Side-chain changes in a nanobody against a Rieske domain protein

The target was a Rieske domain-containing protein from unclassified Euryarchaeota, possibly a single domain of a longer chain. Its binding site consisted mostly of loops, with some residues contributed by strands.

Target sequence: MTSTTEVGLGGVDEFPEGEMRHVEHMGYDLLLVKLGGRFYALDDACTVSWAMLSEGALDPEGRAVVCTQCKSAFDLETGKPKSGPAKFPLTVYETHVVGGEVIVNFVY

Starting nanobody: QVQLVESGGGMVQPGGSLRLSCAASGFTFSSYPMSWVRRAPGKGPEWVSSINESGDEPLYADSVKGRFTISRDNAKNTLYLQMNSLKPEDTALYYCAKGEKVRKRYDIDWGQGTQVTVSS

A model of the two together, with the target as the first chain:
């Protein structure tokens, strides 16, 4: 059984392009990324090392986040590993902008 | 109930070797990749090595590659880490973990850890 909740993260203008932000909600670790004016929301824990991907690197050309510990790269749109040792994808969450506010539709 | 029990740690001089074991129960061991993670004093967790379900695709952090060997015995439900050419910077509490996608860091099934101390 899945549950959903909306998580408000602030105004769109509060986020610089290329920002990666860790968000904790209900004990879950979420990654929020602004890239190309678009928002991506994913699980923040790398599927190999469990390191916080928000502390890693952004690959804007590849539209990917890269883990600092194992160097796995994950596609921001799909959560799928693109390179490195990872075999399991991150969960990807829908994002919306409503009235200038960034909303993540968190499914749990 | 998932249980992971690490053993094989101890004190060793630089250049020495240790073999760690992790006895697993409470889940179908052969269906999950497994990992070793370590925590040095005053530091957060550091991924060391992972191995796939069948045991034929080992992965290593750069800091241990060529010195450590991960393996598993699915008939005995046991994960291993052979550590050779040990260095003082390998000093840490070593944990095994059941590899799975996690959404909360507290949902990782850890063992209690086994201490490895490398000092002259």
């Amino acid at each position: 059984m899945t549950s959903t909740t909306e998580v408000g993260l602030g105004g769109v203008d509060e986020f610089p392009e290329g920002e990666m932000r860790h968000v904790e909600h209900m004990g879950y670790d979420l990654l929020l990324v602004k890239l190309g004016g678009r928002f991506y929301a994913l699980d923040d824990a790398c599927t190999v090392s469990w390191a916080m991907l928000s502390e890693g690197a952004l690959d804007p050309e590849g539209r990917a986040v890269v883990c600092t510990q194992c160097k796995s790269a994950f596609d921001l749109e799909t959560g799928k590993p693109k390179s490195g040792p990872a075999k399991f994808p991150l969960t990807v969450y829908e994002t919306h902008v409503v009235g200038g506010e960034v909303i993540v539709n968190f499914v749990y | 109930q998932v249980q992971l029990v690490e053993s094989g740690g101890g004190m060793v001089q630089p250049g020495g070797s240790l073999r760690l074991s992790c006895a697993a129960s409470g889940f179908t061991f052969s269906s999950y990749p497994m990992s070793w993670v370590r925590r040095a004093p005053g530091k957060g967790p550091e991924w060391v090595s992972s191995i796939n379900e069948s045991g034929d695709e080992p992965l290593y952090a750069d800091s241990v590659k060529g010195r450590f060997t991960i393996s598993r015995d699915n008939a005995k439900n046991t994960l291993y880490l052979q550590m050779n050419s040990l260095k003082p910077e390998d000093t840490a509490l070593y944990y095994c973990a059941k590899g799975e996608k996690v959404r909360k860091r507290y949902d990782i099934d850890w063992g209690q850890g086994t201490q490895v101390t490398v000092s002259s």

Residues are numbered sequentially along each chain, not by an antibody scheme. All structures and outcomes described here were computed, and none was measured in an experiment.

In the starting complex, target W50 was surrounded by binder S35, V37, A97, V102, I108 and W110. The binder's third complementarity-determining region (CDR3) also reached target Y28, D29 and D43, while CDR2 met target P85 and K87. Each mutant was made from the best design so far, the incumbent, and compared with it.

1. E57→D left the nanobody an about equally good binder in the prediction. In CDR2, E57 had formed a salt bridge with target K87, whereas aspartate, one methylene shorter, found no steady partner. The bridge therefore seemed to contribute little, as is common for ion pairs that compete with water. The starting design remained the incumbent.

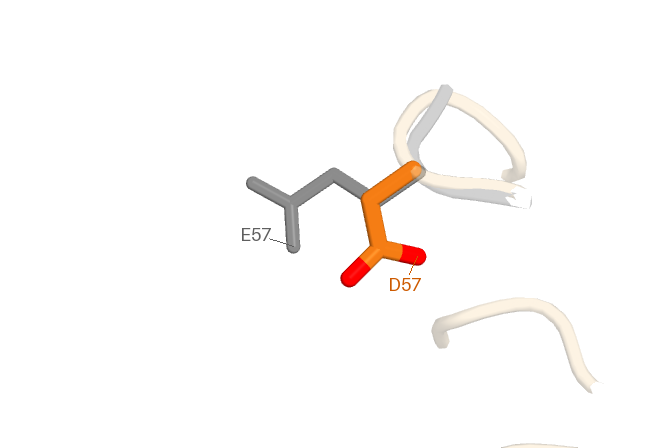
E57→D, with the old binder laid onto the new pose, the old side chain gray and the new one orange; target residues, blue in other close-ups, are too distant to be drawn. Here and below, any dashes link polar atoms that lie close in one sampled model; a bond that most other predictions lack is treated as absent in the text.

2. Due to K104→D, the predicted interaction was severely undermined. This CDR3 lysine had rested against target G27 and Y28, and the mutant could not be placed reliably on the target. Aspartate shortened the side chain and brought negative charge toward a region containing target D29, either of which may have mattered. The change was discarded.

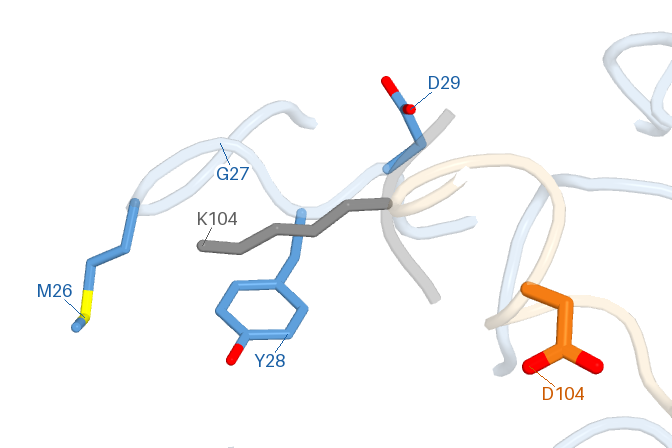
K104→D, with the mutant laid onto the earlier design's pose beside target M26, G27, Y28 and D29.

3. The binder was altered by L59→H, and its modelled grip on the target was thereby tightened. Both side chains at this CDR2 position lay against target P85, so no new partner accounted for the gain. A flat imidazole may have matched the proline ring better than branched leucine did. This mutant became the incumbent.

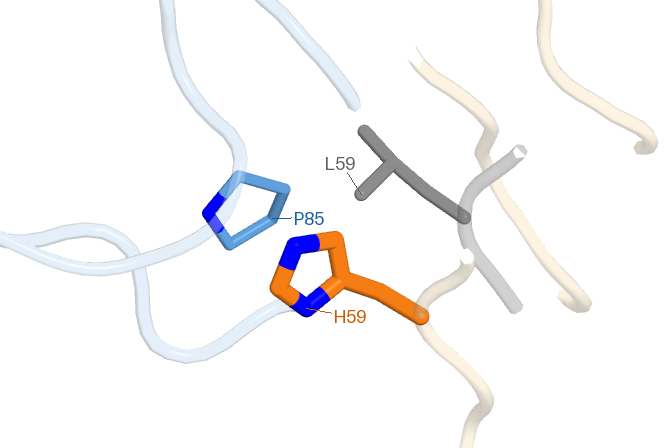
L59→H beside target P85.

4. Next to the incumbent, the K104→G mutant was predicted to bind far worse. Glycine removed the CDR3 side chain that had lain along target G27 and Y28, and no dependable binding arrangement emerged. Since no negative charge was introduced, repulsion alone could not explain both results at this position; loss of the lysine was the likelier common cause. K104 was retained.

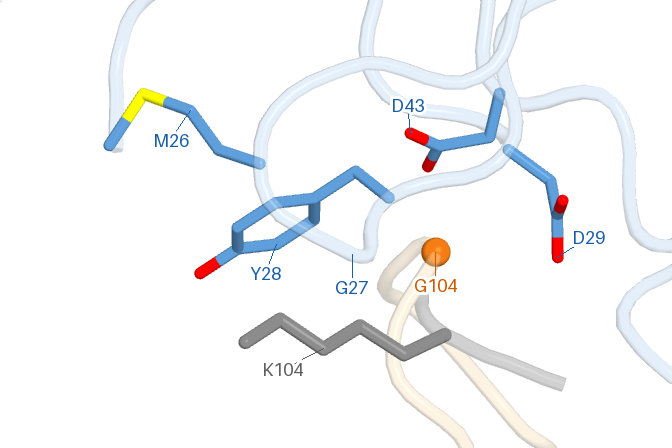
K104→G with target M26, G27, Y28, D29 and D43.

5. G99→W left the nanobody a much weaker predicted binder. In CDR3, G99 had only grazed target T47 and F88, and with tryptophan the binder's placement became uncertain. The indole was probably too large for the space between the loop and the target. The incumbent stood.

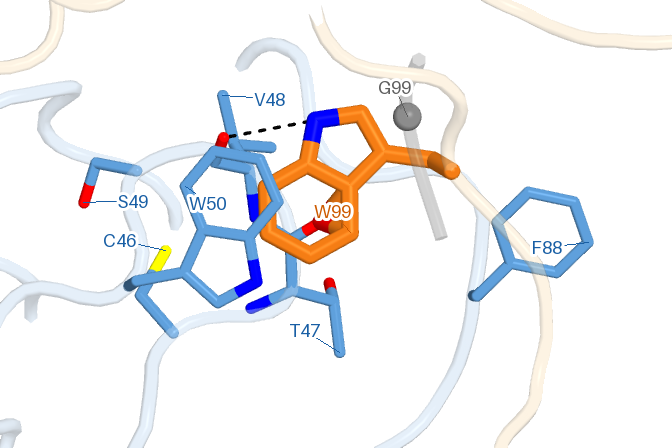
G99→W with target C46 through W50 and F88.

6. Under R105→T, the computed interaction was essentially undisturbed. This CDR3 arginine had touched target D29 and M52, making both a salt bridge and a backbone hydrogen bond to D29. Threonine preserved the backbone bond and the M52 contact, and replaced the salt bridge with another hydrogen bond. A positive charge thus appeared dispensable here, but the change offered no advantage and was not kept.

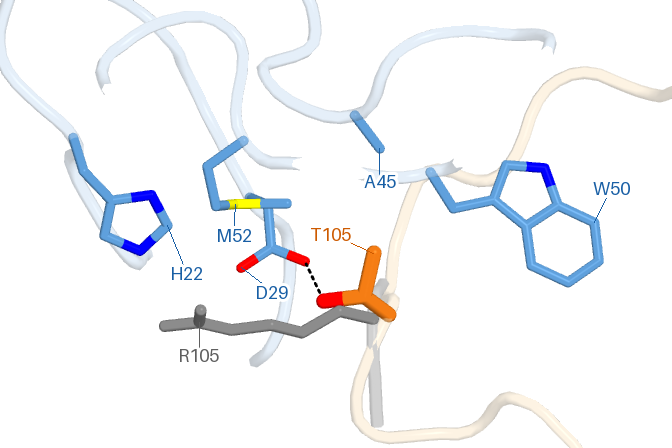
R105→T with target H22, D29, A45, W50 and M52.

7. The binder was altered by G99→A, which tightened its predicted grip. Where glycine had merely brushed target T47 and F88, alanine settled against F88, and binder P33 in CDR1 gained contact with target K87. A methyl group apparently fitted where an indole had not, and it may also have restrained CDR3. The change joined H59 in the new incumbent.

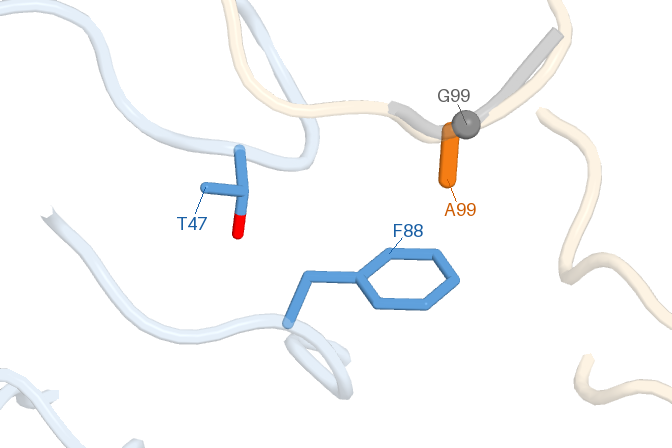
G99→A beside target T47 and F88.

8. Next to this incumbent, a fresh K104→G mutant bound far worse in the model. The CDR3 contacts with target G27 and Y28 gave way to a backbone hydrogen bond with target Y93, and the binder shifted. Binder S35 and A99 now met target W50, and binder R105 met target Y28. Among the losses were binder E100's backbone bond to W50 and binder P33's contact with target K87. The lysine seemed to help hold the loop in register, and it stayed.

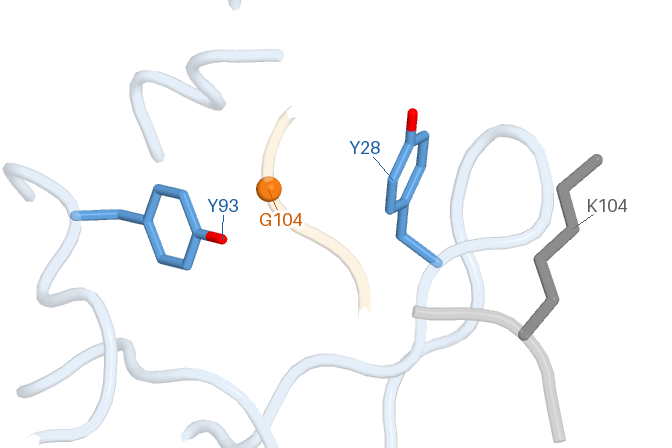
K104→G with target Y28 and Y93, the old binder laid onto the new pose.

9. V102→M left the nanobody a far weaker binder by computation. Valine in CDR3 had contacted both target A45 and W50, whereas methionine kept only W50. A compact, branched side chain probably fitted this spot better than a long, flexible one, although both were hydrophobic. The change was dropped.

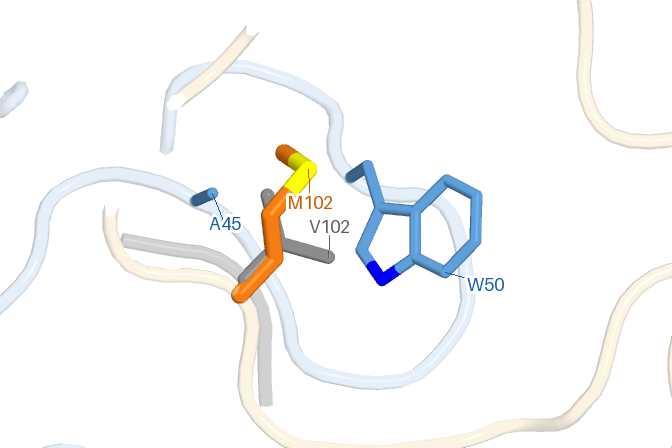
V102→M beside target A45 and W50.

10. Due to I108→L, the modelled interaction was undermined. Either isomer at this CDR3 position pressed against target W50, but with leucine, binder V102 lost touch with target A45. Moving the branch point may have subtly disturbed the fit of the side chains around the tryptophan. I108 was retained.

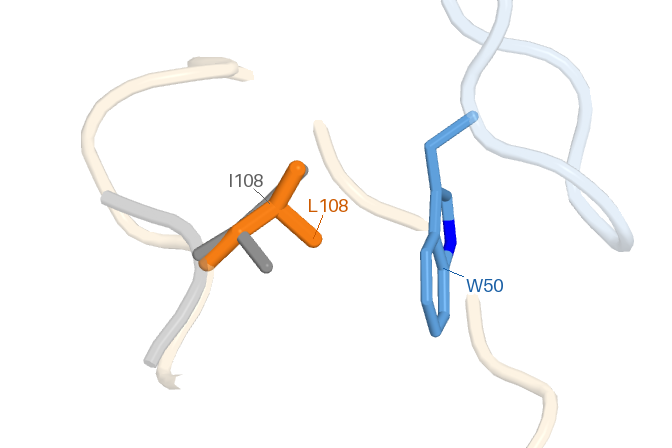
I108→L beside target W50.

11. The binder, now carrying H59 and A99, was altered by E57→D. Its predicted grip was kept much as it was. The CDR2 salt bridge to target K87 dwindled to a glancing contact, supporting the inference that this ion pair bore little of the load. The incumbent was unchanged.

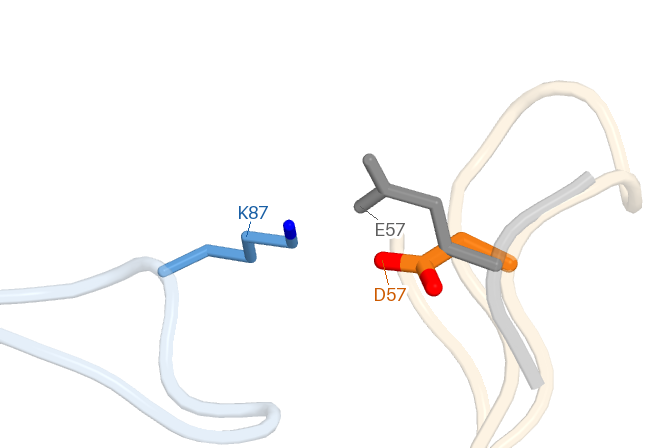
E57→D beside target K87.

12. Next to the incumbent, the R105→H mutant was computed to bind far worse. Histidine gave up this CDR3 position's contacts with target D29 and M52 and lay against target Y28 instead. The binder moved, gaining contacts through K104 and Y106 while its E100 and V102 lost their hold on target W50. The contrast with threonine suggested that keeping the hydrogen bonding to D29 and the contact with M52 mattered more than charge. The mutant was set aside.

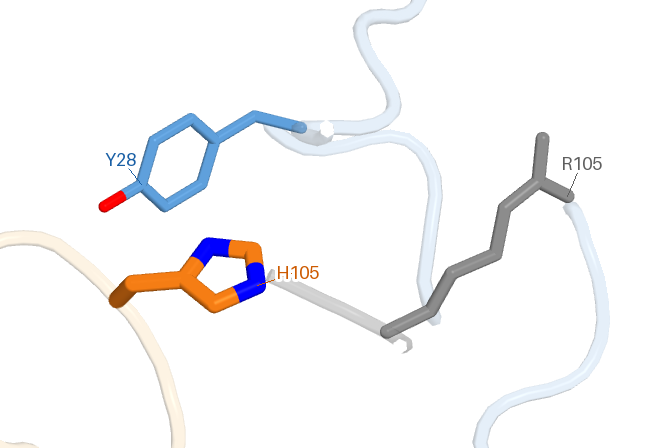
R105→H with target Y28, the old binder laid onto the new pose.

13. R103→I left the nanobody a much weaker binder in the prediction. This CDR3 arginine had lain against target Y28 and Y93, formed a salt bridge with target D43, and hydrogen-bonded to Y93 and the backbone of target V107. Its own backbone had paired with that of target D29. Isoleucine, lacking the reach and the guanidinium donors, kept only the Y28 contact, and binder R105 also lost its backbone bond to D29. A new salt bridge from binder K101 to D43 evidently could not replace this network, and R103 stayed.

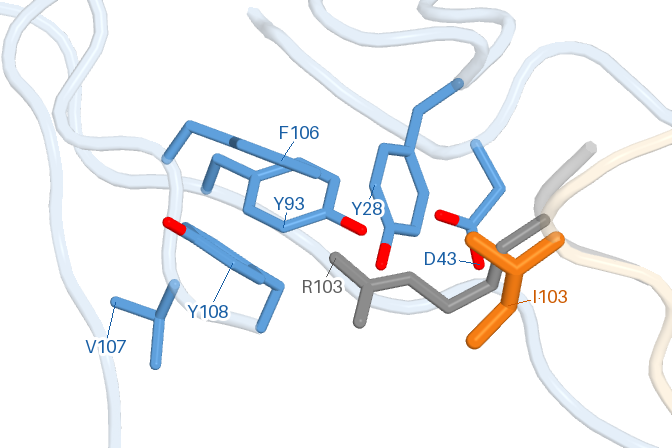
R103→I with target Y28, D43, Y93, F106, V107 and Y108.

14. Due to K98→G, the predicted interaction was greatly undermined. Lysine and glycine alike only skimmed target W50, so direct contact did not explain the result. Elsewhere in CDR3, E100 lost its backbone bond to W50, V102 parted from target A45, and R105 no longer packed against target D29, although K104 gained a bond to the backbone of target M26. K98 probably supported the shape of the loop, and it was kept.

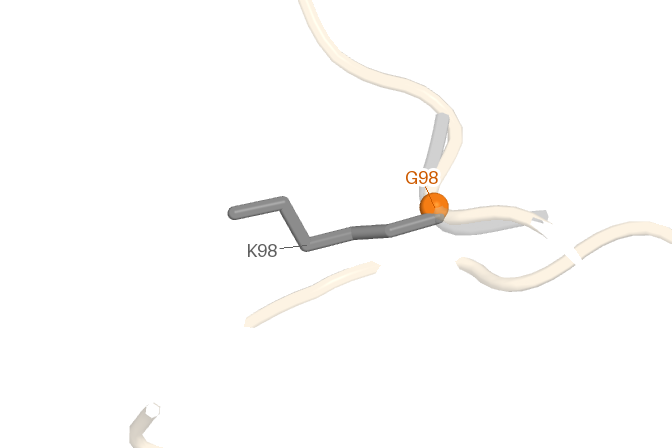
K98→G, with no target residue near enough to be drawn.

15. The binder was altered by E53→W, and its computed grip was thereby tightened. The CDR2 glutamate had scarcely reached target K87, but tryptophan lay against it. An indole offers a broad face to the methylenes and charged tip of a lysine, which may explain why it outdid an acidic residue. Binder V102 lost its contact with target A45, so that contact was apparently not essential. The mutant became the incumbent, carrying W53, H59 and A99.

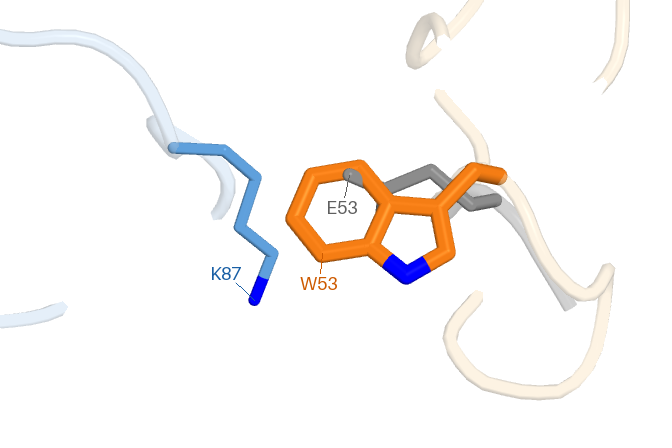
E53→W beside target K87.

16. Next to that incumbent, the A99→N mutant was predicted to bind about equally well. In this background, the CDR3 alanine made only marginal contact with target T47 and F88. Asparagine touched these and target V48 just as lightly, while binder V102 regained target A45. The position seemed to accept a modest side chain whether polar or not. A99 was carried forward.

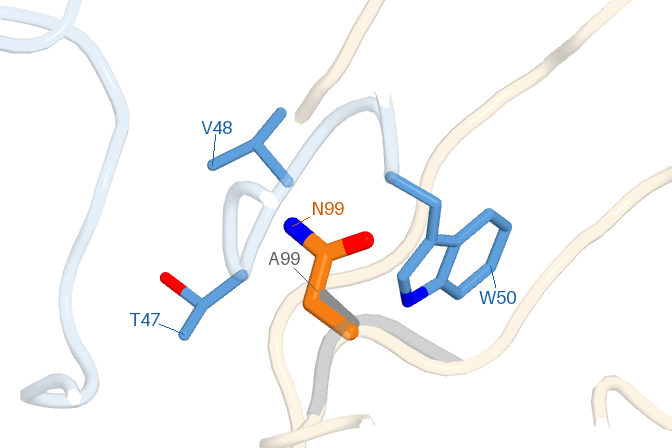
A99→N with target T47, V48 and W50.

17. P33→A left the nanobody a far weaker binder in the model. Proline in CDR1 had rested on target K87 and F88, whereas alanine made no lasting contact. Binder Y32 also parted from F88, binder W53 from K87, and binder E100 lost its backbone pairing with target T47. A new hydrogen bond from binder R105 to target H22 did not compensate. The rigid ring probably both supplied surface and positioned its neighbors, and it was retained.

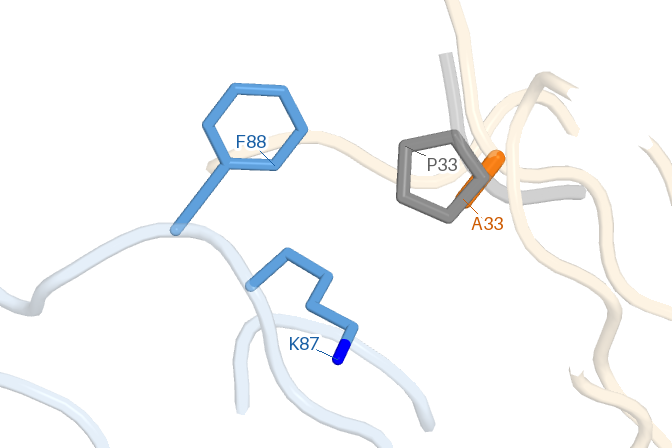
P33→A beside target K87 and F88.

18. Due to S35→G, the computed interaction was badly undermined. This CDR1 serine had only brushed target V48, and glycine only brushed target W50, yet the binder shifted. Its S50 gained contacts with V48 and W50, and its E57 packed against target K87, but its Y32 and P33 came away from target F88, and P33 from K87 too. Serine may have steadied the binding face, although its own slight contact did not reveal how. The change was not adopted.

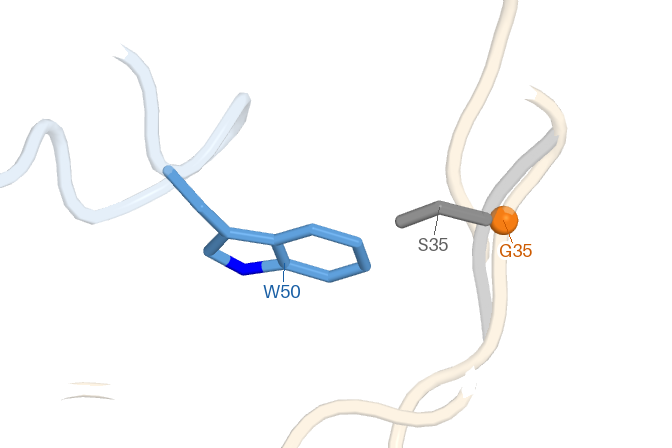
S35→G with target W50, the old binder laid onto the new pose.

The best design overall was mutant 15, which carried E53→W/L59→H/G99→A. It was predicted to bind far better than the starting nanobody, and its interface was modelled with moderate confidence.

Final sequence: QVQLVESGGGMVQPGGSLRLSCAASGFTFSSYPMSWVRRAPGKGPEWVSSINWSGDEPHYADSVKGRFTISRDNAKNTLYLQMNSLKPEDTALYYCAKAEKVRKRYDIDWGQGTQVTVSS

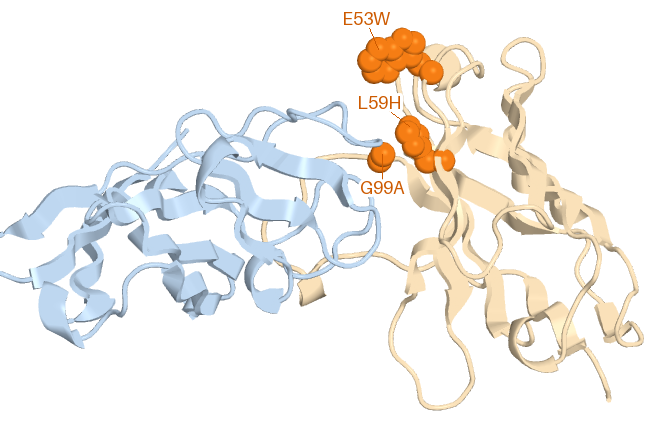
The whole final complex, with the target pale blue, the binder pale orange and the side chains from E53→W/L59→H/G99→A as orange spheres.

The predictions favored a binder that engaged three parts of this target. At target G27, Y28, D29 and D43, they favored long, basic side chains in CDR3: R103 for its network of polar bonds and K104 for its packing. Binder position 105 accepted arginine or threonine, both of which bonded to D29, but not histidine. Around target W50, they favored hydrophobic side chains of a particular shape, with the β-branched binder residues V102 and I108 preferred to methionine and leucine. Binder A97 and W110 completed that cluster, and framework P45 and W47 bonded to target Q69, though none of these four was varied.

On the target loop bearing P85, K87 and F88, the predictions favored rings, namely binder P33, W53 and H59, while the salt bridge from binder E57 counted for little. Binder position 99 was best served by a small side chain such as alanine or asparagine. The changes to avoid were great bulk at that position, loss of the proline at 33, shortening of R103 or K104, and glycine in place of S35 or K98, two binder residues that hardly met the target but appeared to support those that did.